The starting design here is an 82-residue minibinder posed against nicotinamide-nucleotide amidase from Micrococcaceae, an enzyme that removes the amide group from nicotinamide mononucleotide. Everything below, structures and outcomes alike, is computed; none of it has been measured.

Target sequence: MSTGPSTAELVASLIERGLSLATAESLTGGAVATELVGVPGVSATFQGGVVAYQNSVKASVLGVSEELLERVGSVDGEVAVQMALGVCRITGANVGLATTGAAGPEAHDGKAVGTVFLAVALNGVAQYREYHFDGDREAIRAQARHSALSLLADVVNSSQQTFGKQPGTKQFDR

Starting design: SEEEEERRRIEQEFNQEFFPELLRRARERYERGEPVDDPDPIQLVEPDGPPGTPYPITLETYREWREEFRPRFLERDRRRRQ

Computed backbone of the complex, before any changes:
Amino acid sequence: MSTGPSTAELVASLIERGLSLATAESLTGGAVATELVGVPGVSATFQGGVVAYQNSVKASVLGVSEELLERVGSVDGEVAVQMALGVCRITGANVGLATTGAAGPEAHDGKAVGTVFLAVALNGVAQYREYHFDGDREAIRAQARHSALSLLADVVNSSQQTFGKQPGTKQFDR
Amino acid sequence: SEEEEERRRIEQEFNQEFFPELLRRARERYERGEPVDDPDPIQLVEPDGPPGTPYPITLETYREWREEFRPRFLERDRRRRQ
């Protein structure tokens, strides 16, 4: 049995903690955002999303380094990190969730089919994870969606330990 | 430096105000049925929209709307700081 929270539980946690979320999707094509939008009340946390298939969109909209994209292509951990940080910047969200990878049917940017990078940015600090999924394009995209939400839940739960516990405290004031 | 931090703050405020406007314009264009002549457009997902309904725009349209919005933001920001 999966141990991760449901999407509704994740949304509730974000709302309770006063965190705002935005998504930057490439290979998943909006499927992560679609799952979020399906949760009633999600607009209390979810600010919207950007689907950026082309590298020019990643650079011009999300601010991913053009030099980096020329050097490594789009299927890369640092690209995912910059996408997550970029969507935070353009939406004002505390949390950014990014997806990029090779869904197939052919390899992409020197990476084998099924190679996916997922990144979460929280208050300007980002991390990524590298995945290798099996199956056809649809299966890879579905696994990426599920793993993106799972990674987000992990990061959100871990950050609660970092900020301590005091009701009404403005730990995120600006 | 303090100048760099102030520029980042102003840009962040600009982006926070622009992004909802970007979504609204993209939705309205989509609802009017305007074509998007771009094989790989920017696709925007609204927080309250129907699931699976991204609003496509071209990169050129994004840049045009952003630059149109900037003077309005800067004028409002200037008045607020008086």

In the starting model, the binder lies against the target with two helices, a short strand and the loops around them. The strand pairs backbone to backbone with the target's edge at Gly49 and Val51, through the binder's Val45 and Gln43. Helix 1 brings Asn15, Gln16 and Phe19 to Gly48 and the Arg89 to Gly92 stretch. Helix 2 sets Leu59, Tyr62 and Arg63 against Ser60 and Val61, which the strand's Ile42 also touches. In the loops, Asp40 meets Gln54, Pro47 and Asp48 meet the Ser43 to Gln47 region, and Pro51 and Gly52 sit by Val37 and Thr34. Each candidate below is compared with the baseline, meaning the best design so far.

The first candidate has three swaps: arginine in place of Asn15, methionine in place of Ile42 and lysine in place of Val45. Together they are predicted to be severely damaging, so the baseline stays. Asn15 hydrogen-bonds through its side chain to the backbone of the target's Arg89, Ile42 packs against Val57 and Val61, and Val45 sits on Ala33 and Gly49. With the swaps, the model can't place the binder reliably. One likely contributor is the charge lysine brings to a spot where a greasy side chain was packed, but the three aren't separated.

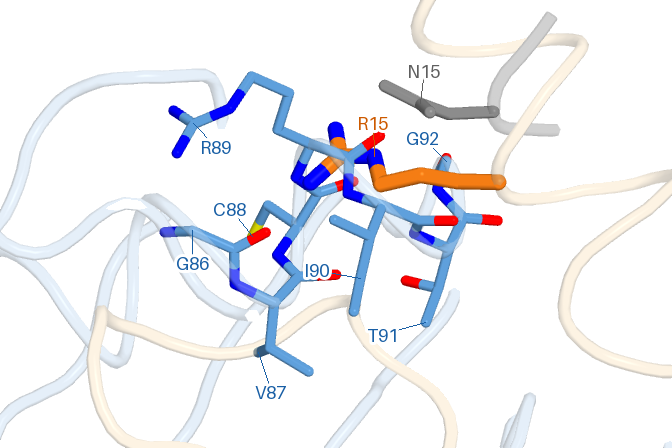
Arginine (orange) in place of the binder's Asn15 (gray), laid onto the earlier pose, with target residues including Arg89, Ile90 and Gly92 in blue. Each close-up shows one of several predicted models, with close polar atoms joined by dashes; the description keeps to bonds found in a majority of the models.

Next is a single swap, glutamate in place of Leu44 on the strand. The modelled interface deteriorates badly, and the baseline is unchanged. Leu44 makes only glancing contact with the target's Gly49 and Val50, so lost target contacts don't explain much. What the swap does remove is a bulky, greasy side chain, replaced by a charged one, and that is probably what hurts.

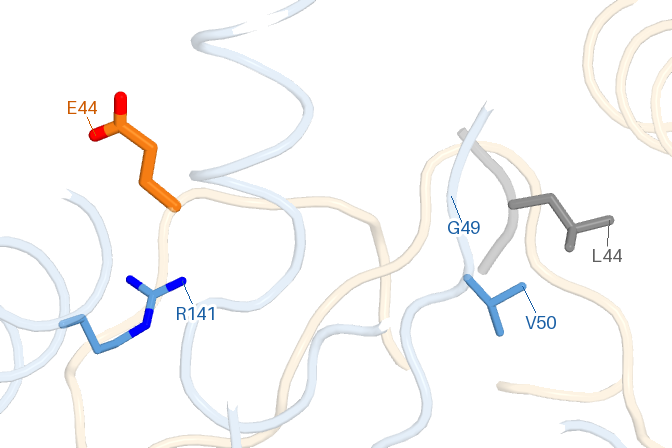
Glutamate in place of the binder's Leu44, laid onto the earlier pose, near the target's Gly49, Val50 and Arg141.

Another candidate pairs asparagine in place of Gln16 with alanine in place of Leu44. It is far less likely to bind, by the model, and isn't carried forward. Gln16 rests on the target's Gly92 from helix 1, and asparagine is a shorter version of it. Alanine keeps position 44 nonpolar but gives up most of leucine's bulk. Either loss could matter, and the pair doesn't say which does.

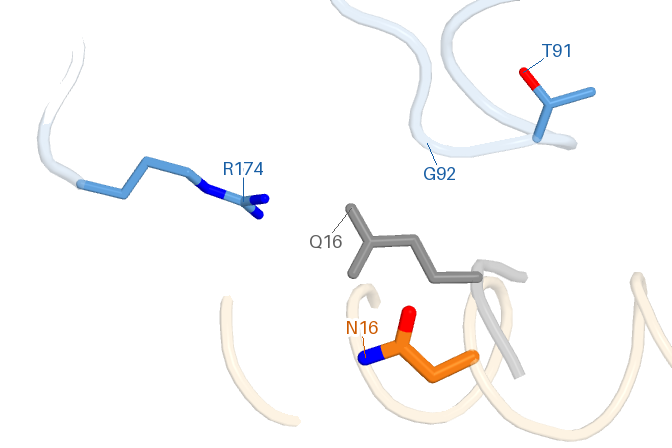
Asparagine in place of the binder's Gln16, laid onto the earlier pose, with the target's Thr91, Gly92 and Arg174.

Now a lone swap in the middle of the strand: lysine in place of Gln43. It is predicted to bind much more weakly, leaving the baseline as it was. Gln43 pairs with Val51 through its backbone while its side chain lies on that same valine. A charged lysine is probably a poor partner for a greasy valine, and the model loses its hold on the binder's position.

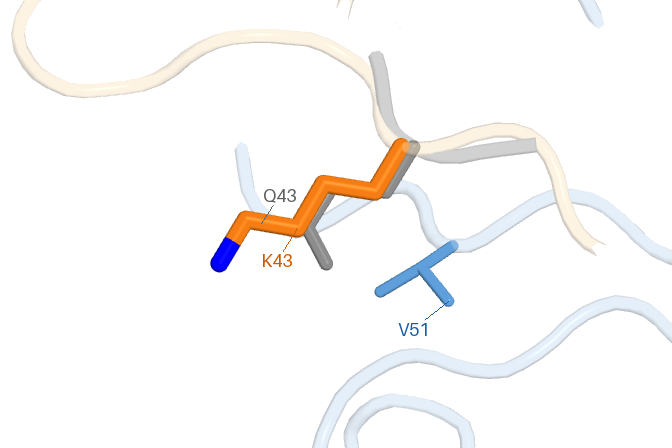
Lysine in place of the binder's Gln43, laid onto the earlier pose, beside the target's Val51.

On helix 2, the swap is tyrosine in place of Arg63. The predicted effect is negative, plainly so though not drastic, and the baseline stands. Arg63 hydrogen-bonds to the target's Ser60; tyrosine still reaches Ser60, now through a side-chain bond to its backbone, and Pro47 picks up Gly48 elsewhere. The contact list therefore doesn't account for the drop.

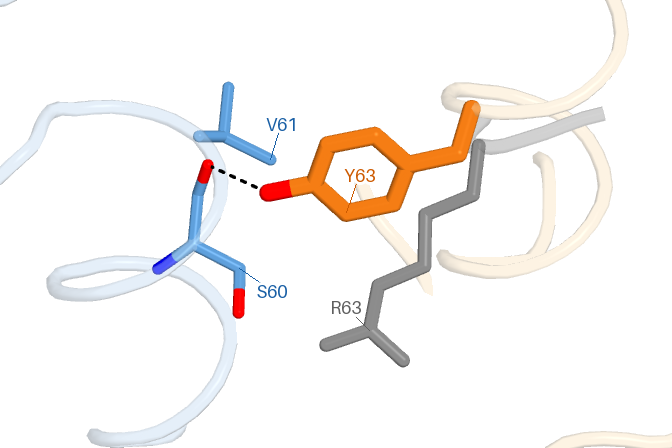
Tyrosine in place of the binder's Arg63, with the target's Ser60 and Val61.

This candidate combines glutamine in place of Asn15 with asparagine in place of Leu59. Together they are predicted to be highly damaging, and the baseline holds. Asn15 bonds to the backbone of Arg89 and packs on Arg89 and Ile90; Leu59 packs on Ser60 from helix 2. Glutamine keeps the same chemical group on a longer chain, while asparagine trades a greasy side chain for a polar one. The second is the bigger change in character, but the test can't assign blame.

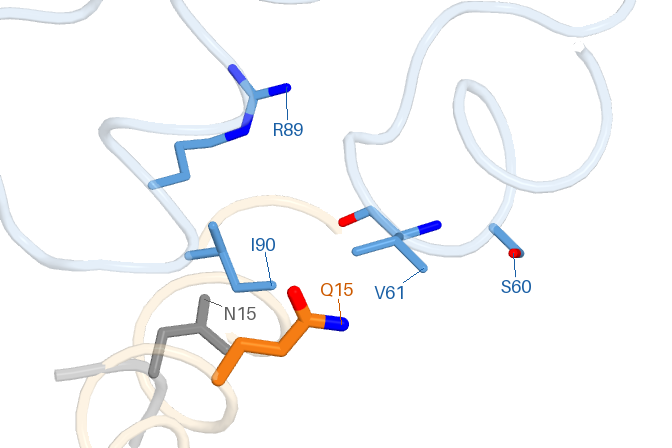
Glutamine in place of the binder's Asn15, with the target's Ser60, Val61, Arg89 and Ile90.

Back on helix 1, tryptophan takes the place of Phe19. The swap is predicted to be tolerated, with no real change either way, so the baseline keeps its phenylalanine. Phe19 packs on the target's Gly48 and Thr91. The larger tryptophan adds Val50 and Ile90 and a side-chain hydrogen bond to the backbone of Gln47. More contacts, then, without a better prediction; the contacts don't show what offsets them.

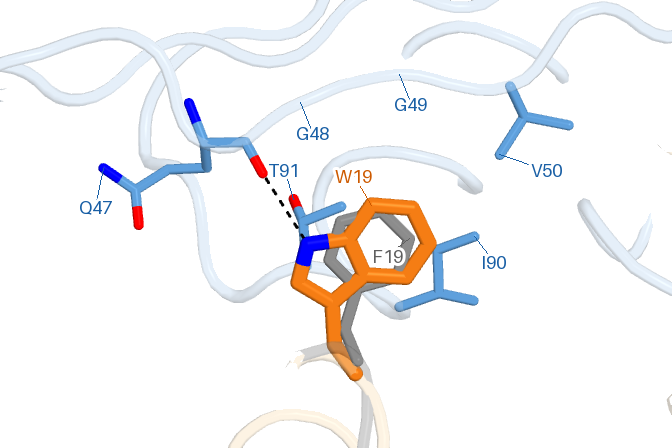
Tryptophan in place of the binder's Phe19, among the target's Gln47, Gly48, Val50, Ile90 and Thr91.

Three swaps come together here: leucine in place of Phe19, glycine in place of Asp40 and glutamate in place of Pro41. The modelled interface falls apart, and none is kept. Phe19 loses its aromatic ring, Asp40 its hydrogen bond to the target's Gln54, and Pro41, which only grazes Val51, becomes charged. Glycine has no side chain with which to replace Asp40's bond, a plausible part of the trouble, though only a part.

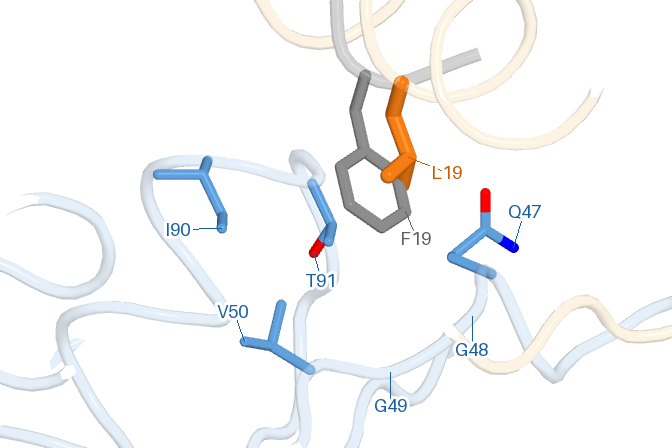
Leucine in place of the binder's Phe19, among the target's Gln47, Gly48, Val50, Ile90 and Thr91.

Valine in place of Tyr62 is a single swap on helix 2. It is predicted to bind far more weakly, and the baseline is kept. Tyr62 packs on the target's Val61. Valine is also happy beside a valine, but it is much smaller and has no ring, so the likeliest loss is sheer coverage. The model no longer settles on a placement.

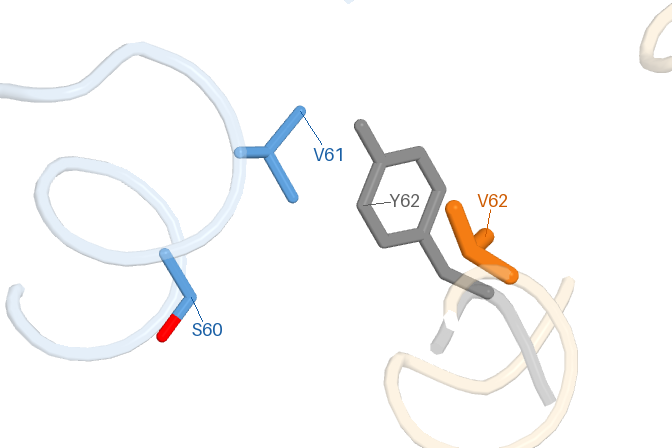
Valine in place of the binder's Tyr62, with the target's Ser60 and Val61.

The next candidate puts histidine in place of Leu44 and aspartate in place of Glu46. The predicted effect is strongly negative, and the baseline doesn't move. Neither original residue does much at the target: Leu44 brushes Gly49 and Val50, Glu46 brushes Val37. Aspartate keeps the charge of glutamate, whereas histidine is more polar than leucine, which makes position 44 the likelier culprit without proving it.

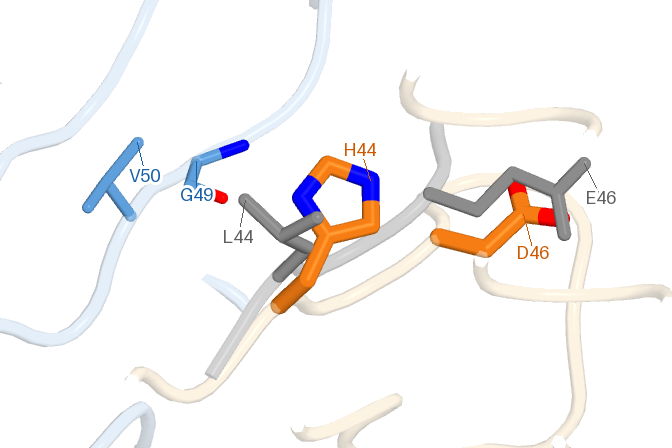
Histidine in place of the binder's Leu44 and aspartate in place of Glu46, laid onto the earlier pose, near the target's Gly49 and Val50.

Here arginine replaces Gln12 and isoleucine replaces Val45. The pair is predicted to be advantageous, and both swaps join the baseline. Position 12 has no steady contact with the target before or after. Isoleucine keeps valine's backbone pairing with Gly49 and its packing on Ala33 and Gly49, and adds Gly30; Phe19 also gains Val50. The slightly larger greasy side chain may help fill this spot, but the swaps were not tested apart.

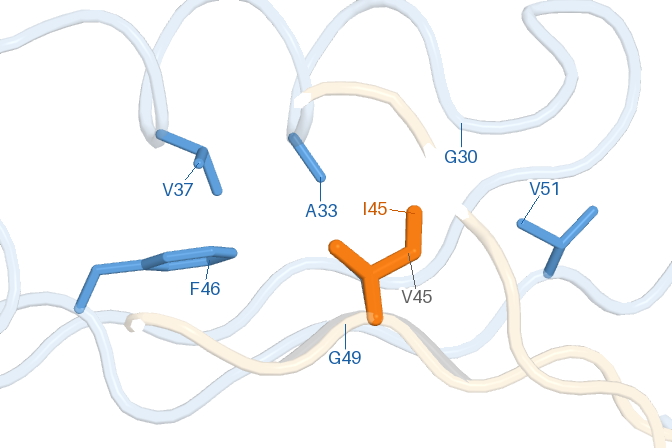
Isoleucine in place of the binder's Val45, with the target's Gly30, Ala33, Val37, Phe46, Gly49 and Val51.

Position 43 comes up again, this time with methionine in place of Gln43. By the model, this candidate is more likely to bind, and methionine enters the baseline. The backbone pairing with Val51 and the packing on it both remain, and Asp40's hydrogen bond to Gln54 appears in this model. As the only swap, methionine can take the credit: a flexible, greasy side chain probably suits Val51 better than a polar one, in keeping with lysine's poor showing.

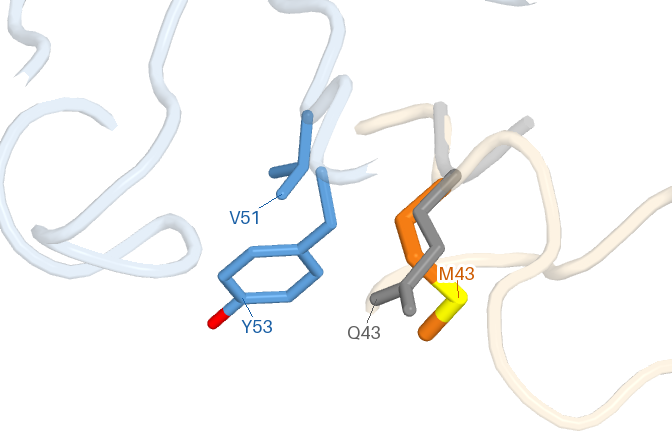
Methionine in place of the binder's Gln43, with the target's Val51 and Tyr53.

Another triple follows: methionine in place of Phe19, phenylalanine in place of Ile42 and lysine in place of Glu46. Together they are predicted to be very damaging, and the baseline is untouched. Phe19 was packing on Gly48, Val50, Ile90 and Thr91, and Ile42 on Val57 and Val61, while Glu46 only skimmed Val37 and Phe46. Methionine gives up the aromatic ring and phenylalanine adds a bulky one, so a misfit at either place is possible.

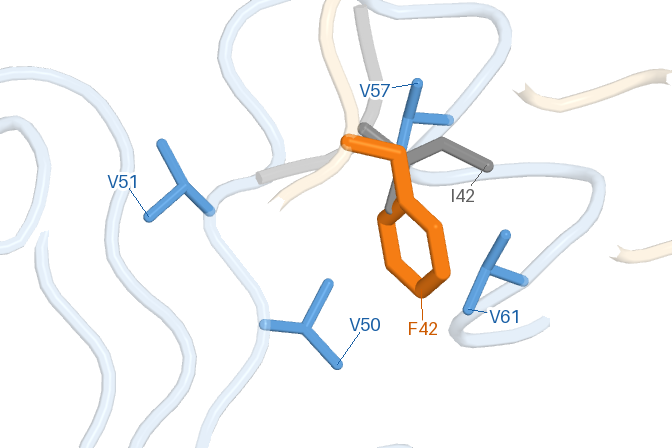
Phenylalanine in place of the binder's Ile42, with the target's Val50, Val51, Val57 and Val61.

Next, glutamine stands in for Asn15 and valine for Pro47. The modelled interface deteriorates sharply, so neither is adopted. Valine touches the same target residues as proline did: Ser43, Phe46 and Gln47. Glutamine keeps Ile90 but loses the packing on Arg89. That small loss hardly explains so large a drop, although glutamine at 15 has now appeared in two poor candidates, each time with a companion.

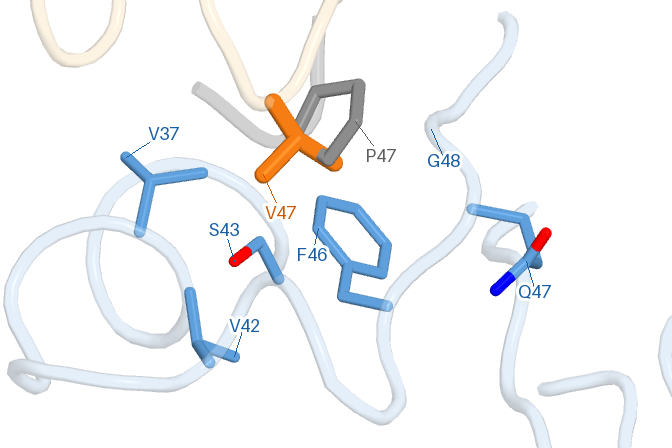
Valine in place of the binder's Pro47, with the target's Val37, Val42, Ser43, Phe46, Gln47 and Gly48.

This candidate carries glutamine in place of Pro47 and leucine in place of Arg63. It is predicted to bind much more weakly, and the baseline remains. Pro47 packs on Ser43, Phe46 and Gln47, and Arg63 hydrogen-bonds to Ser60. Leucine's side chain can't form a hydrogen bond, so that link is presumably lost; how much the glutamine adds to the damage is unknown.

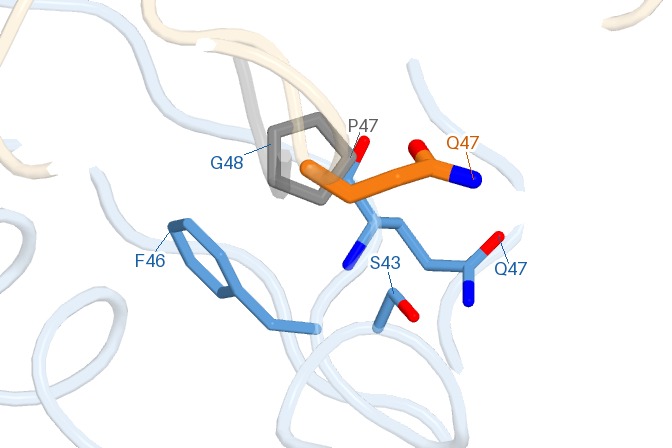
Glutamine in place of the binder's Pro47, with the target's Ser43, Phe46, Gln47 and Gly48.

Three swaps again: arginine in place of Gln16, asparagine in place of Asp40 and valine in place of Pro54. The modelled interface improves, and all three pass into the baseline. Arginine still packs on Gly92 and now also hydrogen-bonds through its side chain to that glycine's backbone. Asparagine keeps both the bond to Gln54 and the packing on it, and position 54 has no steady target contact either way. Arginine's longer reach is the most visible gain, but the credit belongs to the trio.

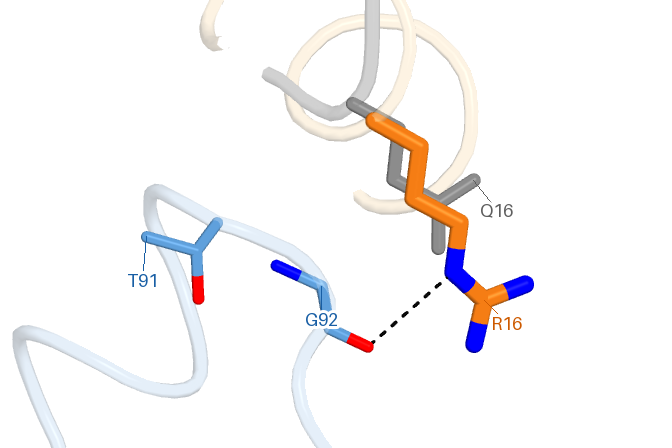
Arginine in place of the binder's Gln16, with the target's Thr91 and Gly92.

Valine in place of Leu44 and methionine in place of Asp48 make up the next candidate. The pair is predicted to be heavily damaging, and the baseline stays put. Leu44 has only its light touch on Gly49 and Val50, and Asp48 now just grazes Ser43, to which it hydrogen-bonded in the starting model. Valine is greasy like leucine but smaller, and methionine gives up aspartate's charge. Which matters more can't be told.

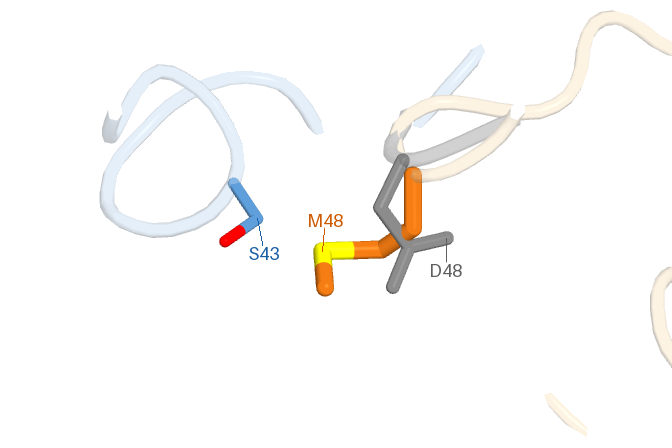
Methionine in place of the binder's Asp48, near the target's Ser43.

That leaves the baseline with Arg12, Arg16, Asn40, Met43, Ile45 and Val54 as the best design overall. It is predicted to bind far more tightly than the starting design, with a confidently modelled interface.

Best design: SEEEEERRRIEREFNREFFPELLRRARERYERGEPVDDPNPIMLIEPDGPPGTVYPITLETYREWREEFRPRFLERDRRRRQ

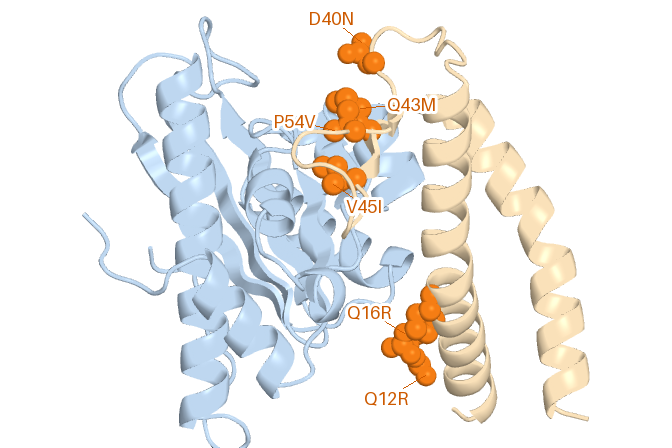
The whole final complex, target pale blue and binder pale orange, with the side chains that differ from the start shown as orange spheres.

As for what this target wants, the predictions favor a strand that keeps its backbone pairing with Gly49 and Val51 and carries greasy side chains. Methionine at 43 is the clearest case, since it was tested alone, and lysine there, also alone, is strongly disfavored. Isoleucine at 45 looks good, though it arrived with Arg12. Keep leucine at 44: glutamate alone is badly damaging, and alanine, histidine and valine all sit in poor candidates, even though this residue hardly meets the target. Ile42, against Val57 and Val61, is best left alone, with the caution that its replacements were only tried in company.

On helix 1, the Gly48 and Ile90 area accepts a large aromatic at 19, phenylalanine or tryptophan; leucine and methionine appear only in failing groups. Asparagine at 15 is the safer choice beside Arg89, and a long side chain that can hydrogen-bond, such as arginine, seems to suit 16 next to Gly92. On helix 2, hold on to Tyr62 for its bulk against Val61 and to Arg63 for Ser60; both have single-swap support. Leu59 is probably worth keeping too. In the loops, a side chain at 40 that can hydrogen-bond to Gln54 is favored, either aspartate or asparagine, and proline at 47 is the cautious pick. Above all, avoid putting charge on the strand where it faces Val51, and don't assume that a residue with few target contacts is free to change.